# An antibody Fv against Sphingomonas acylphosphatase

A phenylalanine sits in a loop of Sphingomonas acylphosphatase, just beyond a helix bearing three consecutive arginines. This pairing of a nonpolar ring with a positively charged neighborhood characterizes the site addressed here by an antibody Fv.

Target sequence: MMVRETSGQIMRFVVAIKRGLRGQGVEATRAGQVPGVTLVGDANPDRVIVDATDEAVTELRRRFGAFMHVEPMIGHSTL

Starting design: VH: EVQLVESGGGLVQPGGSLRLSCAASGYTFSDYGMNWVRQAPGKGLEWVGWIYDYIDFTTYAADFKRRFTFSLDTSKSTAYLQMNSLRAEDTAVYYCAKAKYSLETRGVYFDVWGQGTLVTVSS VL: DIQLTQSPSSLSASVGDRVTITCSASQDVDKDLNWYQQKPGKAPKVLIYFANKLQSGVPSRFSGSGSGTDFTLTISSLQPEDFATYYCQQDGGFPYTFGQGTKVEIK

Predicted starting complex, target first:
């Protein structure tokens, strides 16, 4: 887990579709439907990079946690 | 306390239709959708599918896609399984089951099951 | 579809015995494998999830191990209330699938 200074800071995460669920009706780009989650760069249906606060990641995991892995980008921080 | 209660099972002739209900209580119904699992008498468990309306997602095991339809009534915290064109091999106890997954682990498992409702398809 | 094969199909053991049940997956499922107990006339009850995590309220004599394709459920000291059928279930891919079950009889 990255060291964080305060709640509400935007951090960068990798969002990936669980390996056995790829092509099964939920694409990683749907992470952008969650308020406070912003897709970064080119979209890949199986893996995206996002900028999000901890609150937004909590909602992302609540909504899509059965389909997606959400991992912080270690050694990186975004404001 | 989380509870799931199935109803609507019974005896039906081949080619007939039946709608099962699964009434949920004790949790936020929209957060998890509903899975259906069946068990033929003396046999093992077979996953039928999952309706997860919160993300507009529905999936069926292949054998059921053409004959079975899931729906939800979130105002009643109730899931439905509509079964059409029933065959003798559809005879089973039908369970609804709540998926659980956590931020700490990535796995999905069925943490709460209903008591089941028996569907018998017989001439 | 990911097929799960359990072994043995049934077993008899005495109270206090160590019981081991295996589950082999036809494809790599990482740790996406769960174990359920089902007693006659009742719904299944989850014991172990994510290969080796014990569900709250389940006695510590139950444990799980494995990853990839080969998984084990162990009951370290069999109790009379452990008479049941045990199922593995994978959540690594759709459709979700169950093993055929292992019936444990207390001698």
């Amino acid at each position: 887990m990255m060291v964080r200074e305060t709640s509400g800071q935007i951090m960068r995460f990798v969002v990936a579709i669980k390996r056995g669920l790829r092509g099964q009706g939920v694409e990683a780009t749907r992470a952008g439907q969650v308020p406070g989650v912003t897709l970064v760069g080119d979209a890949n249906p199986d893996r995206v990079i996002v900028d999000a606060t901890d609150e937004a990641v909590t909602e992302l995991r609540r909504r899509f946690g059965a389909f997606m892995h959400v991992e912080p980008m270690i050694g990186h921080s975004t404001l | 306390e989380v509870q799931l209660v199935e109803s609507g099972g019974g005896l039906v002739q081949p080619g007939g239709s039946l709608r099962l209900s699964c009434a949920a209580s004790g949790y936020t119904f929209s957060d998890y959708g509903m899975n259906w699992v069946r068990q033929a008498p003396g046999k093992g468990l077979e996953w039928v599918g999952w309706i997860y309306d919160y993300i507009d997602f529905t999936t069926y095991a292949a054998d059921f896609k053409r004959r079975f339809t899931f729906s939800l009534d979130t105002s009643k915290s109730t899931a439905y399984l509509q079964m059409n064109s029933l065959r003798a091999e559809d005879t089973a106890v039908y369970y609804c089951a709540k998926a659980k997954y956590s931020l700490e682990t990535r796995g999905v498992y069925f943490d709460v099951w209903g008591q089941g409702t028996l569907v018998t398809v017989s001439s | 579809d990911i097929q799960l094969t359990q072994s043995p199909s049934s077993l008899s053991a005495s109270v206090g015995d160590r019981v081991t049940i295996t589950c082999s997956a036809s494809q790599d499922v990482d740790k996406d494998l769960n174990w359920y107990q089902q007693k006659p006339g009742k719904a299944p009850k989850v014991l172990i999830y994510f290969a080796n995590k014990l569900q709250s309220g389940v006695p510590s004599r139950f444990s799980g191990s494995g990853s990839g394709t080969d998984f084990t459920l162990t009951i370290s000291s069999l109790q009379p209330e452990d008479f049941a059928t045990y199922y593995c279930q994978q959540d690594g891919g759709f459709p979700y699938t169950f093993g055929q079950g292992t019936k444990v009889e207390i001698k």

All structures and binding outcomes described here come from a predictive model, not from experiment.

In the starting model, that phenylalanine, target F67, lies against heavy W50, Y52, I55 and F57 of CDR-H2 and light F94 of CDR-L3. Binder residues are labelled heavy or light, and all others belong to the target. Numbering runs sequentially along each chain. Each candidate is made from, and compared with, the baseline, meaning the best design so far.

## 1. Light D30→Y and D32→Y

Placing tyrosines at light D30 and D32 is predicted to weaken binding greatly, and the baseline stands. Light D30 forms a salt bridge with target R19, while light D32 grazes K18. The candidate has no reliable pose, but exchanging carboxylates for bulky neutral rings plausibly removes a useful match to these basic residues.

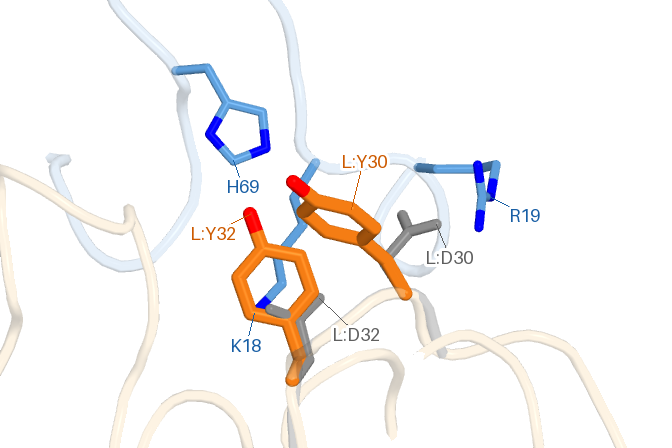
Light D30→Y and D32→Y are laid onto the earlier pose near target K18, R19 and H69, with old side chains gray, new ones orange and target residues blue. Only one of the repeated predictions is pictured each time, with dashes for its possible hydrogen bonds; the text follows the consensus of the predictions, so the two can differ.

## 2. Heavy F57→P and Y101→F

With heavy F57→P and Y101→F, the Fv is far less likely to bind, by the model, and neither is kept. In the baseline, heavy F57 covers target G25, V26 and F67, and heavy Y101 rests on A66. The model cannot place the candidate with confidence. Proline removes a ring and constrains the backbone, making it a likelier cause than the lost hydroxyl, though the effects are not separated.

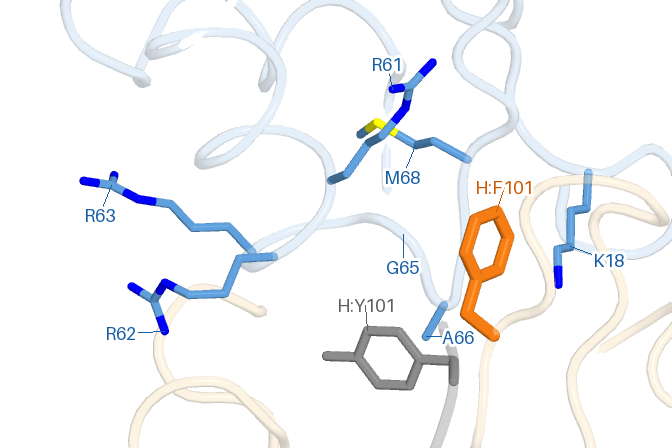
Heavy Y101→F is shown with target residues including R61, G65 and A66.

## 3. Heavy I55→G

The modelled interface deteriorates with heavy I55→G, so isoleucine stays. It lies against target R63, F64 and F67 and hydrogen-bonds through its backbone to R30, whereas glycine holds no lasting contact. A new salt bridge from heavy D53 to R30 apparently cannot make up for the loss.

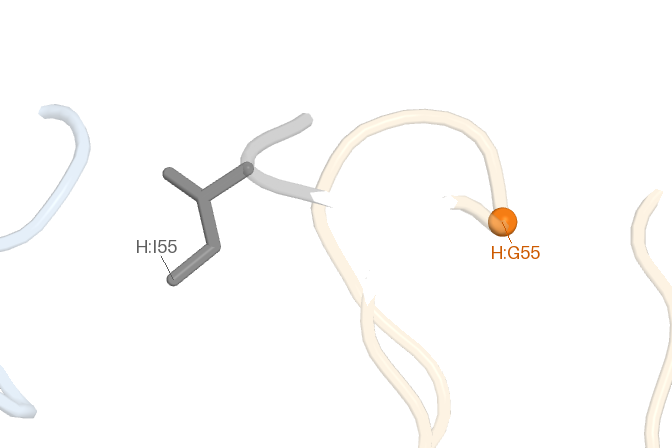
Heavy I55→G is shown with the old binder laid onto the new pose.

## 4. Heavy D56→E

Heavy D56→E leaves predicted binding about the same and is not adopted. Neither acid steadily touches the target, which probably explains why the extra methylene matters little. Elsewhere, heavy Y101 shifts its packing from target A66 to R61.

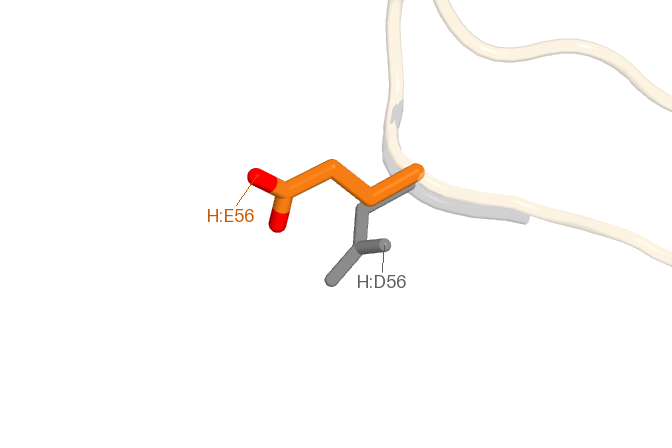
Heavy D56→E has no target residue close enough to be drawn.

## 5. Heavy D31→N and R106→L

The candidate carrying heavy D31→N and R106→L is about as likely to bind, by the model, and the baseline is retained. The salt bridge from heavy D31 to target R62 fades to a glancing contact, and leucine loses the arginine's packing on H69. Heavy L103 gains a backbone hydrogen bond to R61. Either the lost contacts contribute little or the changes offset one another.

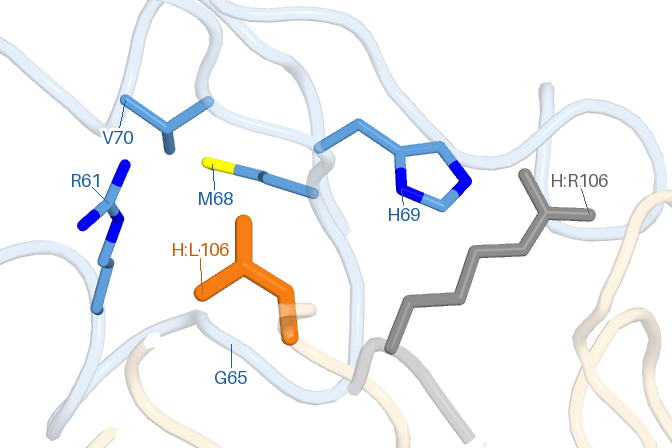
Heavy R106→L appears beside target R61, G65, M68, H69 and V70.

## 6. Heavy Y52→R and light D30→P

Combining heavy Y52→R with light D30→P is predicted to weaken binding severely, and both are discarded. Heavy Y52 normally lies on target F67 and hydrogen-bonds to the R63 backbone, while light D30 pairs with R19. No dependable pose emerges. An arginine beside the basic helix may be repelled, and proline cannot keep the salt bridge, so either could be responsible.

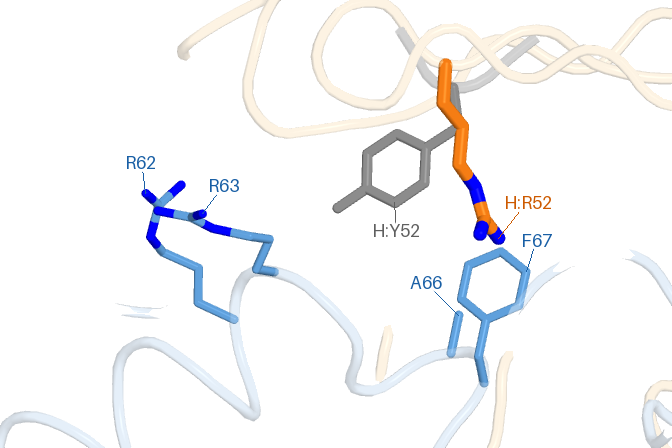
Heavy Y52→R is laid onto the earlier pose beside target R62, R63, A66 and F67.

## 7. Heavy L103→E and light G93→A

With heavy L103→E and light G93→A, the modelled interface improves, and this candidate becomes the baseline. Glutamate preserves the leucine's packing against target R61 and adds a salt bridge: its methylenes can lie along the arginine while its carboxylate meets the charged tip. Light A93 settles against G20, where glycine only brushes G20 and L21. Both changes are chemically sensible, and neither can be credited alone.

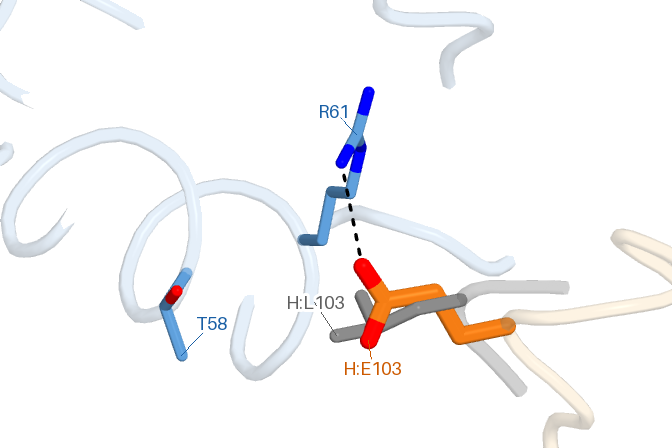
Heavy L103→E is shown with target T58 and R61.

## 8. Heavy Y54→E and T105→S

Predicted binding holds roughly level with heavy Y54→E and T105→S, which are not carried forward. Heavy E54 trades the tyrosine's packing on target R63 for a salt bridge to R62, but also approaches the like-charged E59, so gains and costs may cancel. Heavy position 105 makes no stable contact with either side chain.

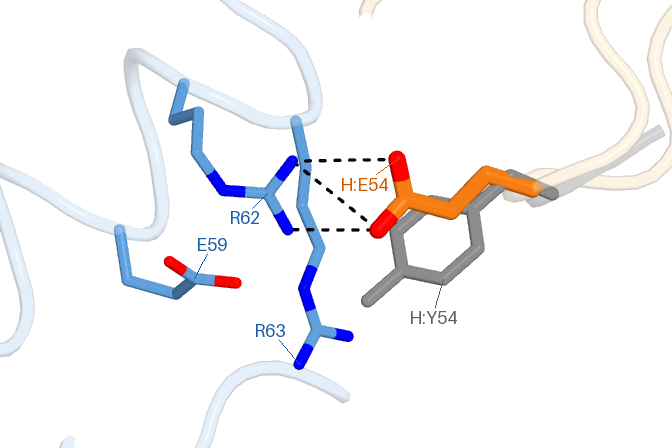
Heavy Y54→E appears near target E59, R62 and R63.

## 9. Heavy A99→S

Heavy A99→S makes little difference to the modelled interface, and alanine remains. Neither residue engages the target persistently, so the added hydroxyl seems to have no partner there.

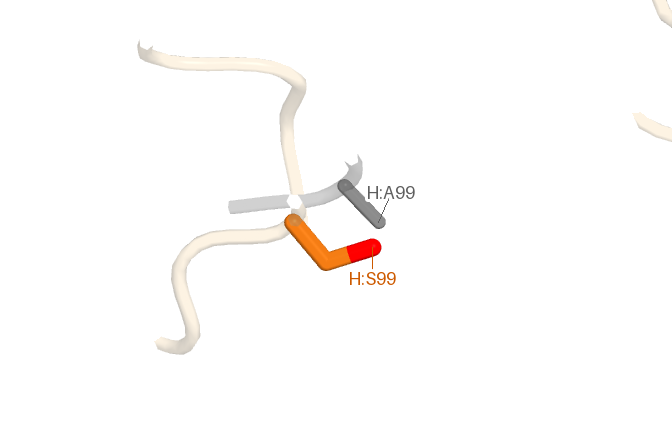
Heavy A99→S is shown with no target residue in drawing range.

## 10. Heavy Y54→S and D56→L

Heavy Y54→S with D56→L makes the Fv much less likely to bind, by the model, and the pair is dropped. In the baseline, heavy Y54 leans on target R63 and heavy D56 just reaches R30. The candidate's pose is uncertain. Serine may lose the packing without the compensating charge that glutamate offers, while leucine removes an acid near an arginine.

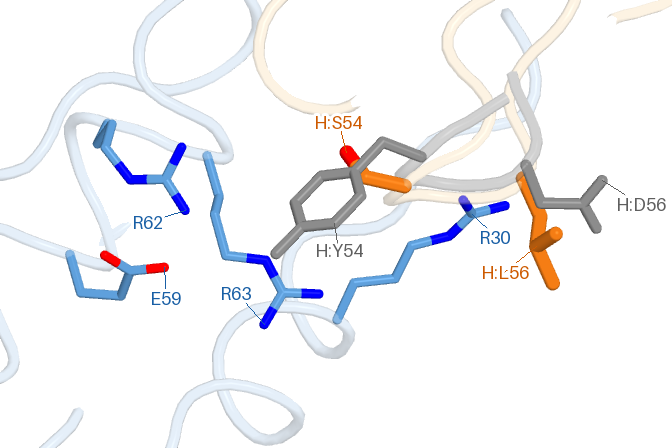
Heavy Y54→S and D56→L are shown with target R30, E59, R62 and R63.

## 11. Heavy W50→V and Y52→F

Together, heavy W50→V and Y52→F are predicted to weaken binding, leaving the baseline in place. Valine loses the tryptophan's contact with target F67. Phenylalanine packs against A66 and F67 but lacks the hydroxyl to bond with the R63 backbone. Heavy D31 gains contacts with R62, while heavy E103 stops packing on R61. Reduced cover of F67 and the missing hydrogen bond may both contribute.

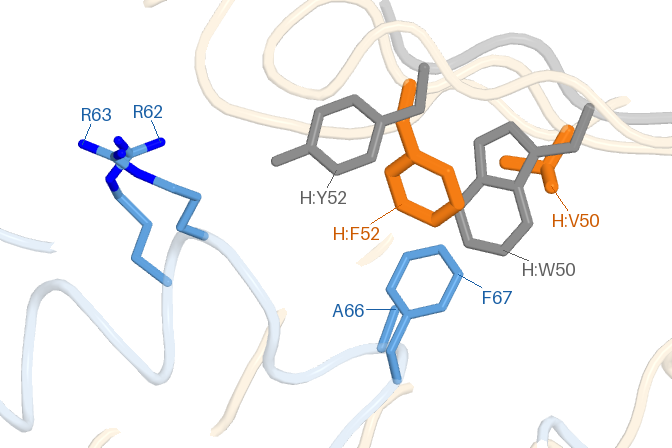
Heavy W50→V and Y52→F appear with target R62, R63, A66 and F67.

## 12. Heavy I55→Y

Under heavy I55→Y the modelled interface deteriorates, and the substitution is set aside. Tyrosine only skims target R63, giving up the isoleucine's packing on F64 and F67 and its backbone bond to R30. Heavy E103 also loses its packing on R61. Taken with the glycine result, this suggests a space suited to a medium-sized aliphatic side chain.

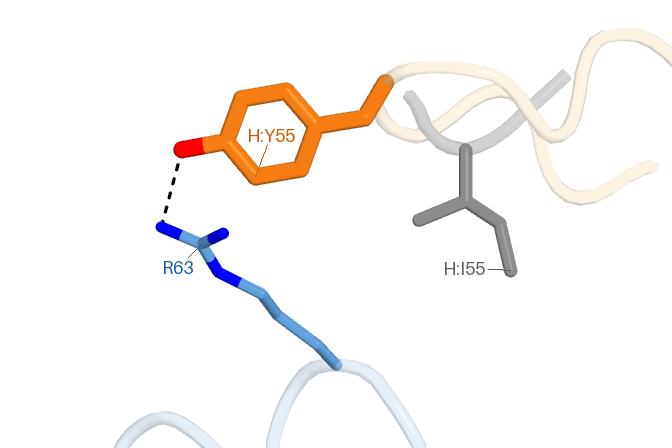
Heavy I55→Y is shown near target R63, with the old binder laid onto the new pose.

## 13. Heavy W50→A

Heavy W50→A is predicted to weaken binding, so tryptophan is kept. Alanine no longer reaches target F67. Heavy Y52 also loses its bond to the R63 backbone, and heavy E103 its packing on R61. New contacts from heavy D31 to R62 and heavy Y52 to A66 evidently fall short. The indole probably both covers F67 and helps position its neighbors.

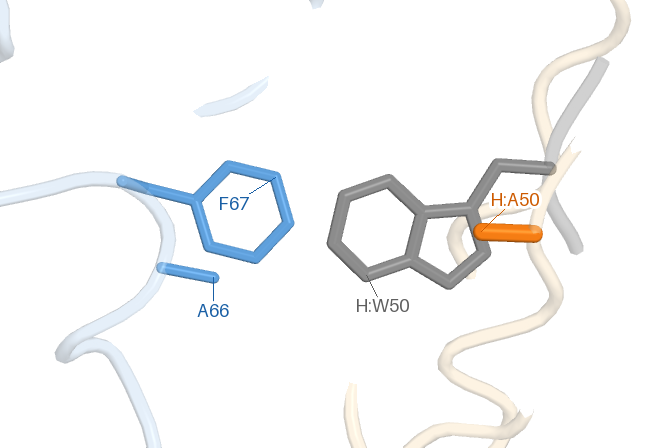
Heavy W50→A is shown beside target A66 and F67.

## 14. Heavy D56→L and Y101→S

Carrying heavy D56→L and Y101→S, this candidate is less likely to bind, by the model, and does not replace the baseline. Heavy Y101 lies over target G65 and A66, small residues that let a ring approach the backbone, whereas serine merely grazes R61 and G65. Leucine loses the aspartate's faint contact with R30. Light D32 gains packing on K18 as heavy E103 loses it on R61. The missing ring is a plausible cause, but heavy D56→L also occurs in candidate 10 and may contribute.

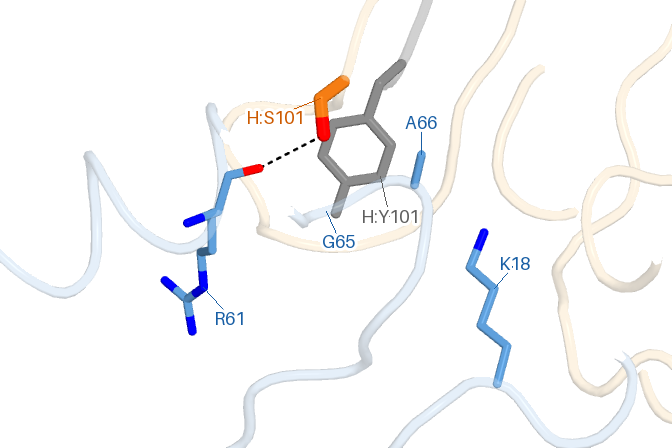
Heavy Y101→S appears with target K18, R61, G65 and A66.

## 15. Heavy Y54→E

On its own, heavy Y54→E leaves predicted binding essentially unchanged, and tyrosine stays. Packing on target R63 again gives way to a salt bridge with R62. Meanwhile, heavy D31 loses its own bridge to R62, and heavy E103 its packing on R61. R62 seems simply to change partners, with no net benefit.

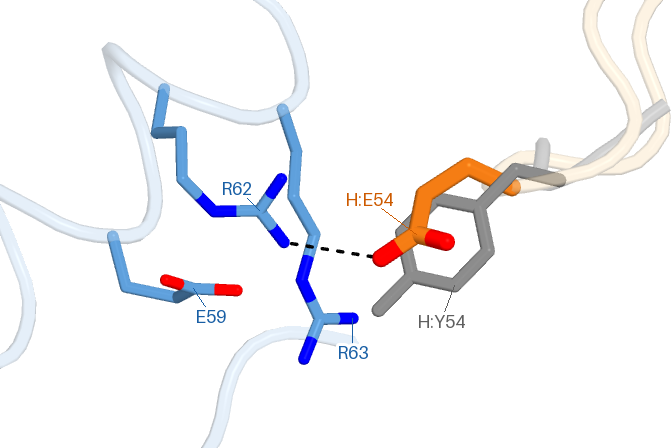
Heavy Y54→E is shown with target E59, R62 and R63.

## 16. Heavy R106→E

The charge reversal heavy R106→E is predicted to strengthen binding and joins the baseline. Both residues make a backbone hydrogen bond to target K18 and pack against H69. Glutamate gives up a salt bridge with E71 and gains a hydrogen bond to H69. That bond, perhaps with a better charge match to a largely basic site, appears to outweigh the lost ion pair.

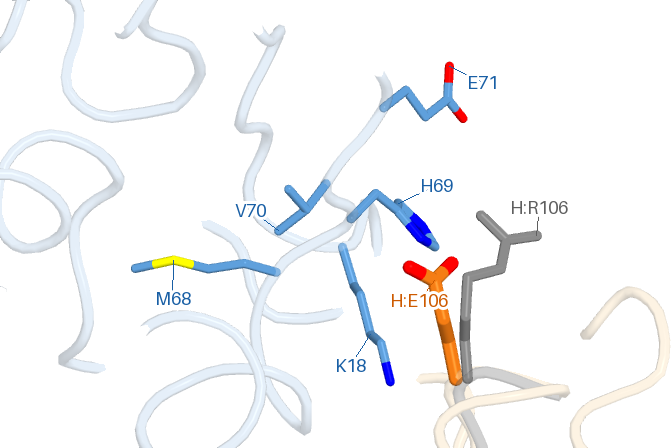
Heavy R106→E appears beside target K18, M68, H69, V70 and E71.

## 17. Heavy F57→I and light F94→D

The modelled interface deteriorates sharply with heavy F57→I and light F94→D, and neither is retained. In the baseline, heavy F57 covers target G25, V26 and F67, while light F94 lies on L21 and Q24 and shares a backbone hydrogen bond with G20. The model finds no convincing pose for the candidate. Losing both rings and placing a charge beside a leucine probably disrupts nonpolar packing, though each substitution's share is unknown.

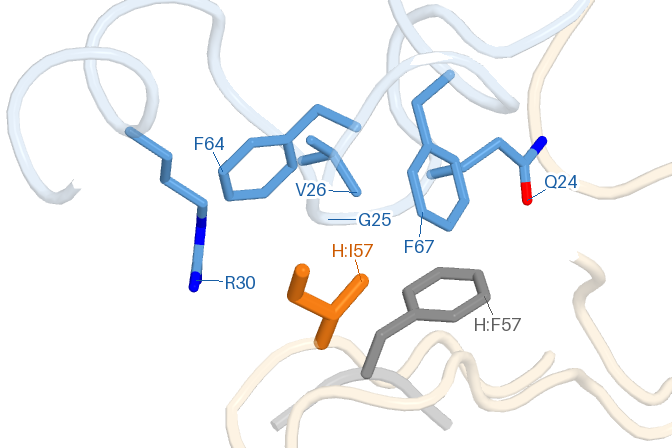
Heavy F57→I is shown with target residues including G25, V26 and F67.

## 18. Heavy I55→G

Made on the current baseline, heavy I55→G is predicted to weaken binding greatly and is rejected. This time glycine keeps the backbone bond to target R30 while losing the packing on F64 and F67, which points to the side chain as the important part. Heavy Y32 also loses its bonds to the R61 and R62 backbones and its packing on R63, and heavy E106 comes close to the like-charged E71.

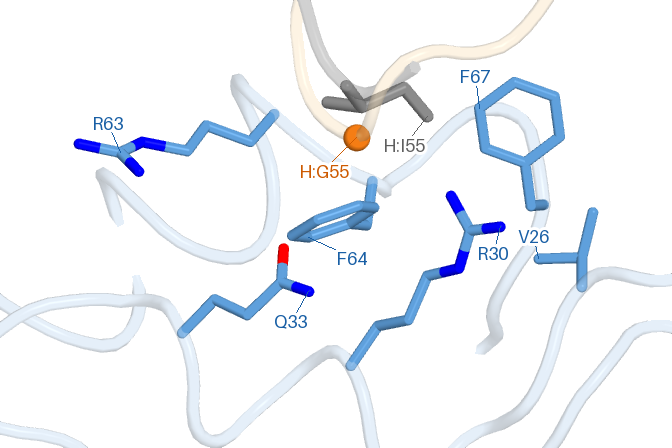
Heavy I55→G appears with target residues including R30, R63, F64 and F67.

## The resulting design

The best design is candidate 16, which carries heavy L103→E, heavy R106→E and light G93→A. By the model, it is far more likely to bind than the starting Fv, although confidence in its predicted interface is moderate.

Final design: VH: EVQLVESGGGLVQPGGSLRLSCAASGYTFSDYGMNWVRQAPGKGLEWVGWIYDYIDFTTYAADFKRRFTFSLDTSKSTAYLQMNSLRAEDTAVYYCAKAKYSEETEGVYFDVWGQGTLVTVSS VL: DIQLTQSPSSLSASVGDRVTITCSASQDVDKDLNWYQQKPGKAPKVLIYFANKLQSGVPSRFSGSGSGTDFTLTISSLQPEDFATYYCQQDGAFPYTFGQGTKVEIK

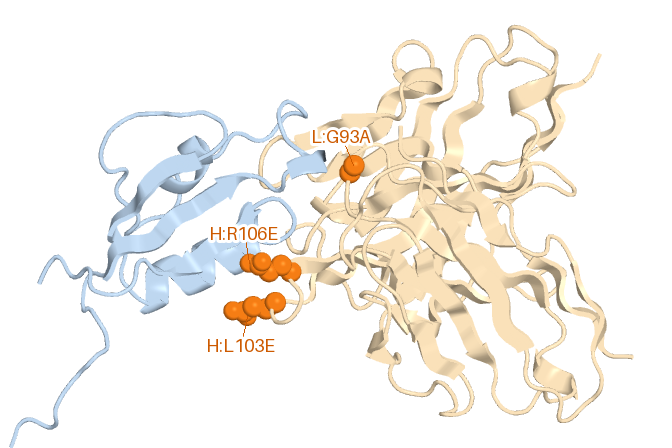
The whole final complex shows the target in pale blue, the binder in pale orange and the side chains that differ from the start as orange spheres.

## What this target asks of a binder

The predictions favor a nonpolar enclosure around target F67, with a large aromatic at heavy 50 and a branched aliphatic at heavy 55. Paired substitutions give less direct support for keeping heavy Y52 and F57 in that enclosure, heavy Y101 over G65 and A66, and light F94 on L21. Heavy Y32, never substituted, also packs and hydrogen-bonds along the stretch from R61 to F67 in the final model.

Around this core, the predictions favor well-placed acids: glutamate at heavy 106 beside H69, and glutamate at heavy 103 against R61, the latter tested only together with alanine at light 93. Light D30, facing R19 in the starting model, is probably worth keeping. Extra negative charge is not always rewarded, since glutamate at heavy 54 merely matches tyrosine.

The predictions argue against shrinking heavy W50, placing glycine or tyrosine at heavy 55 and, less certainly, replacing the other core rings with proline, charged or smaller side chains.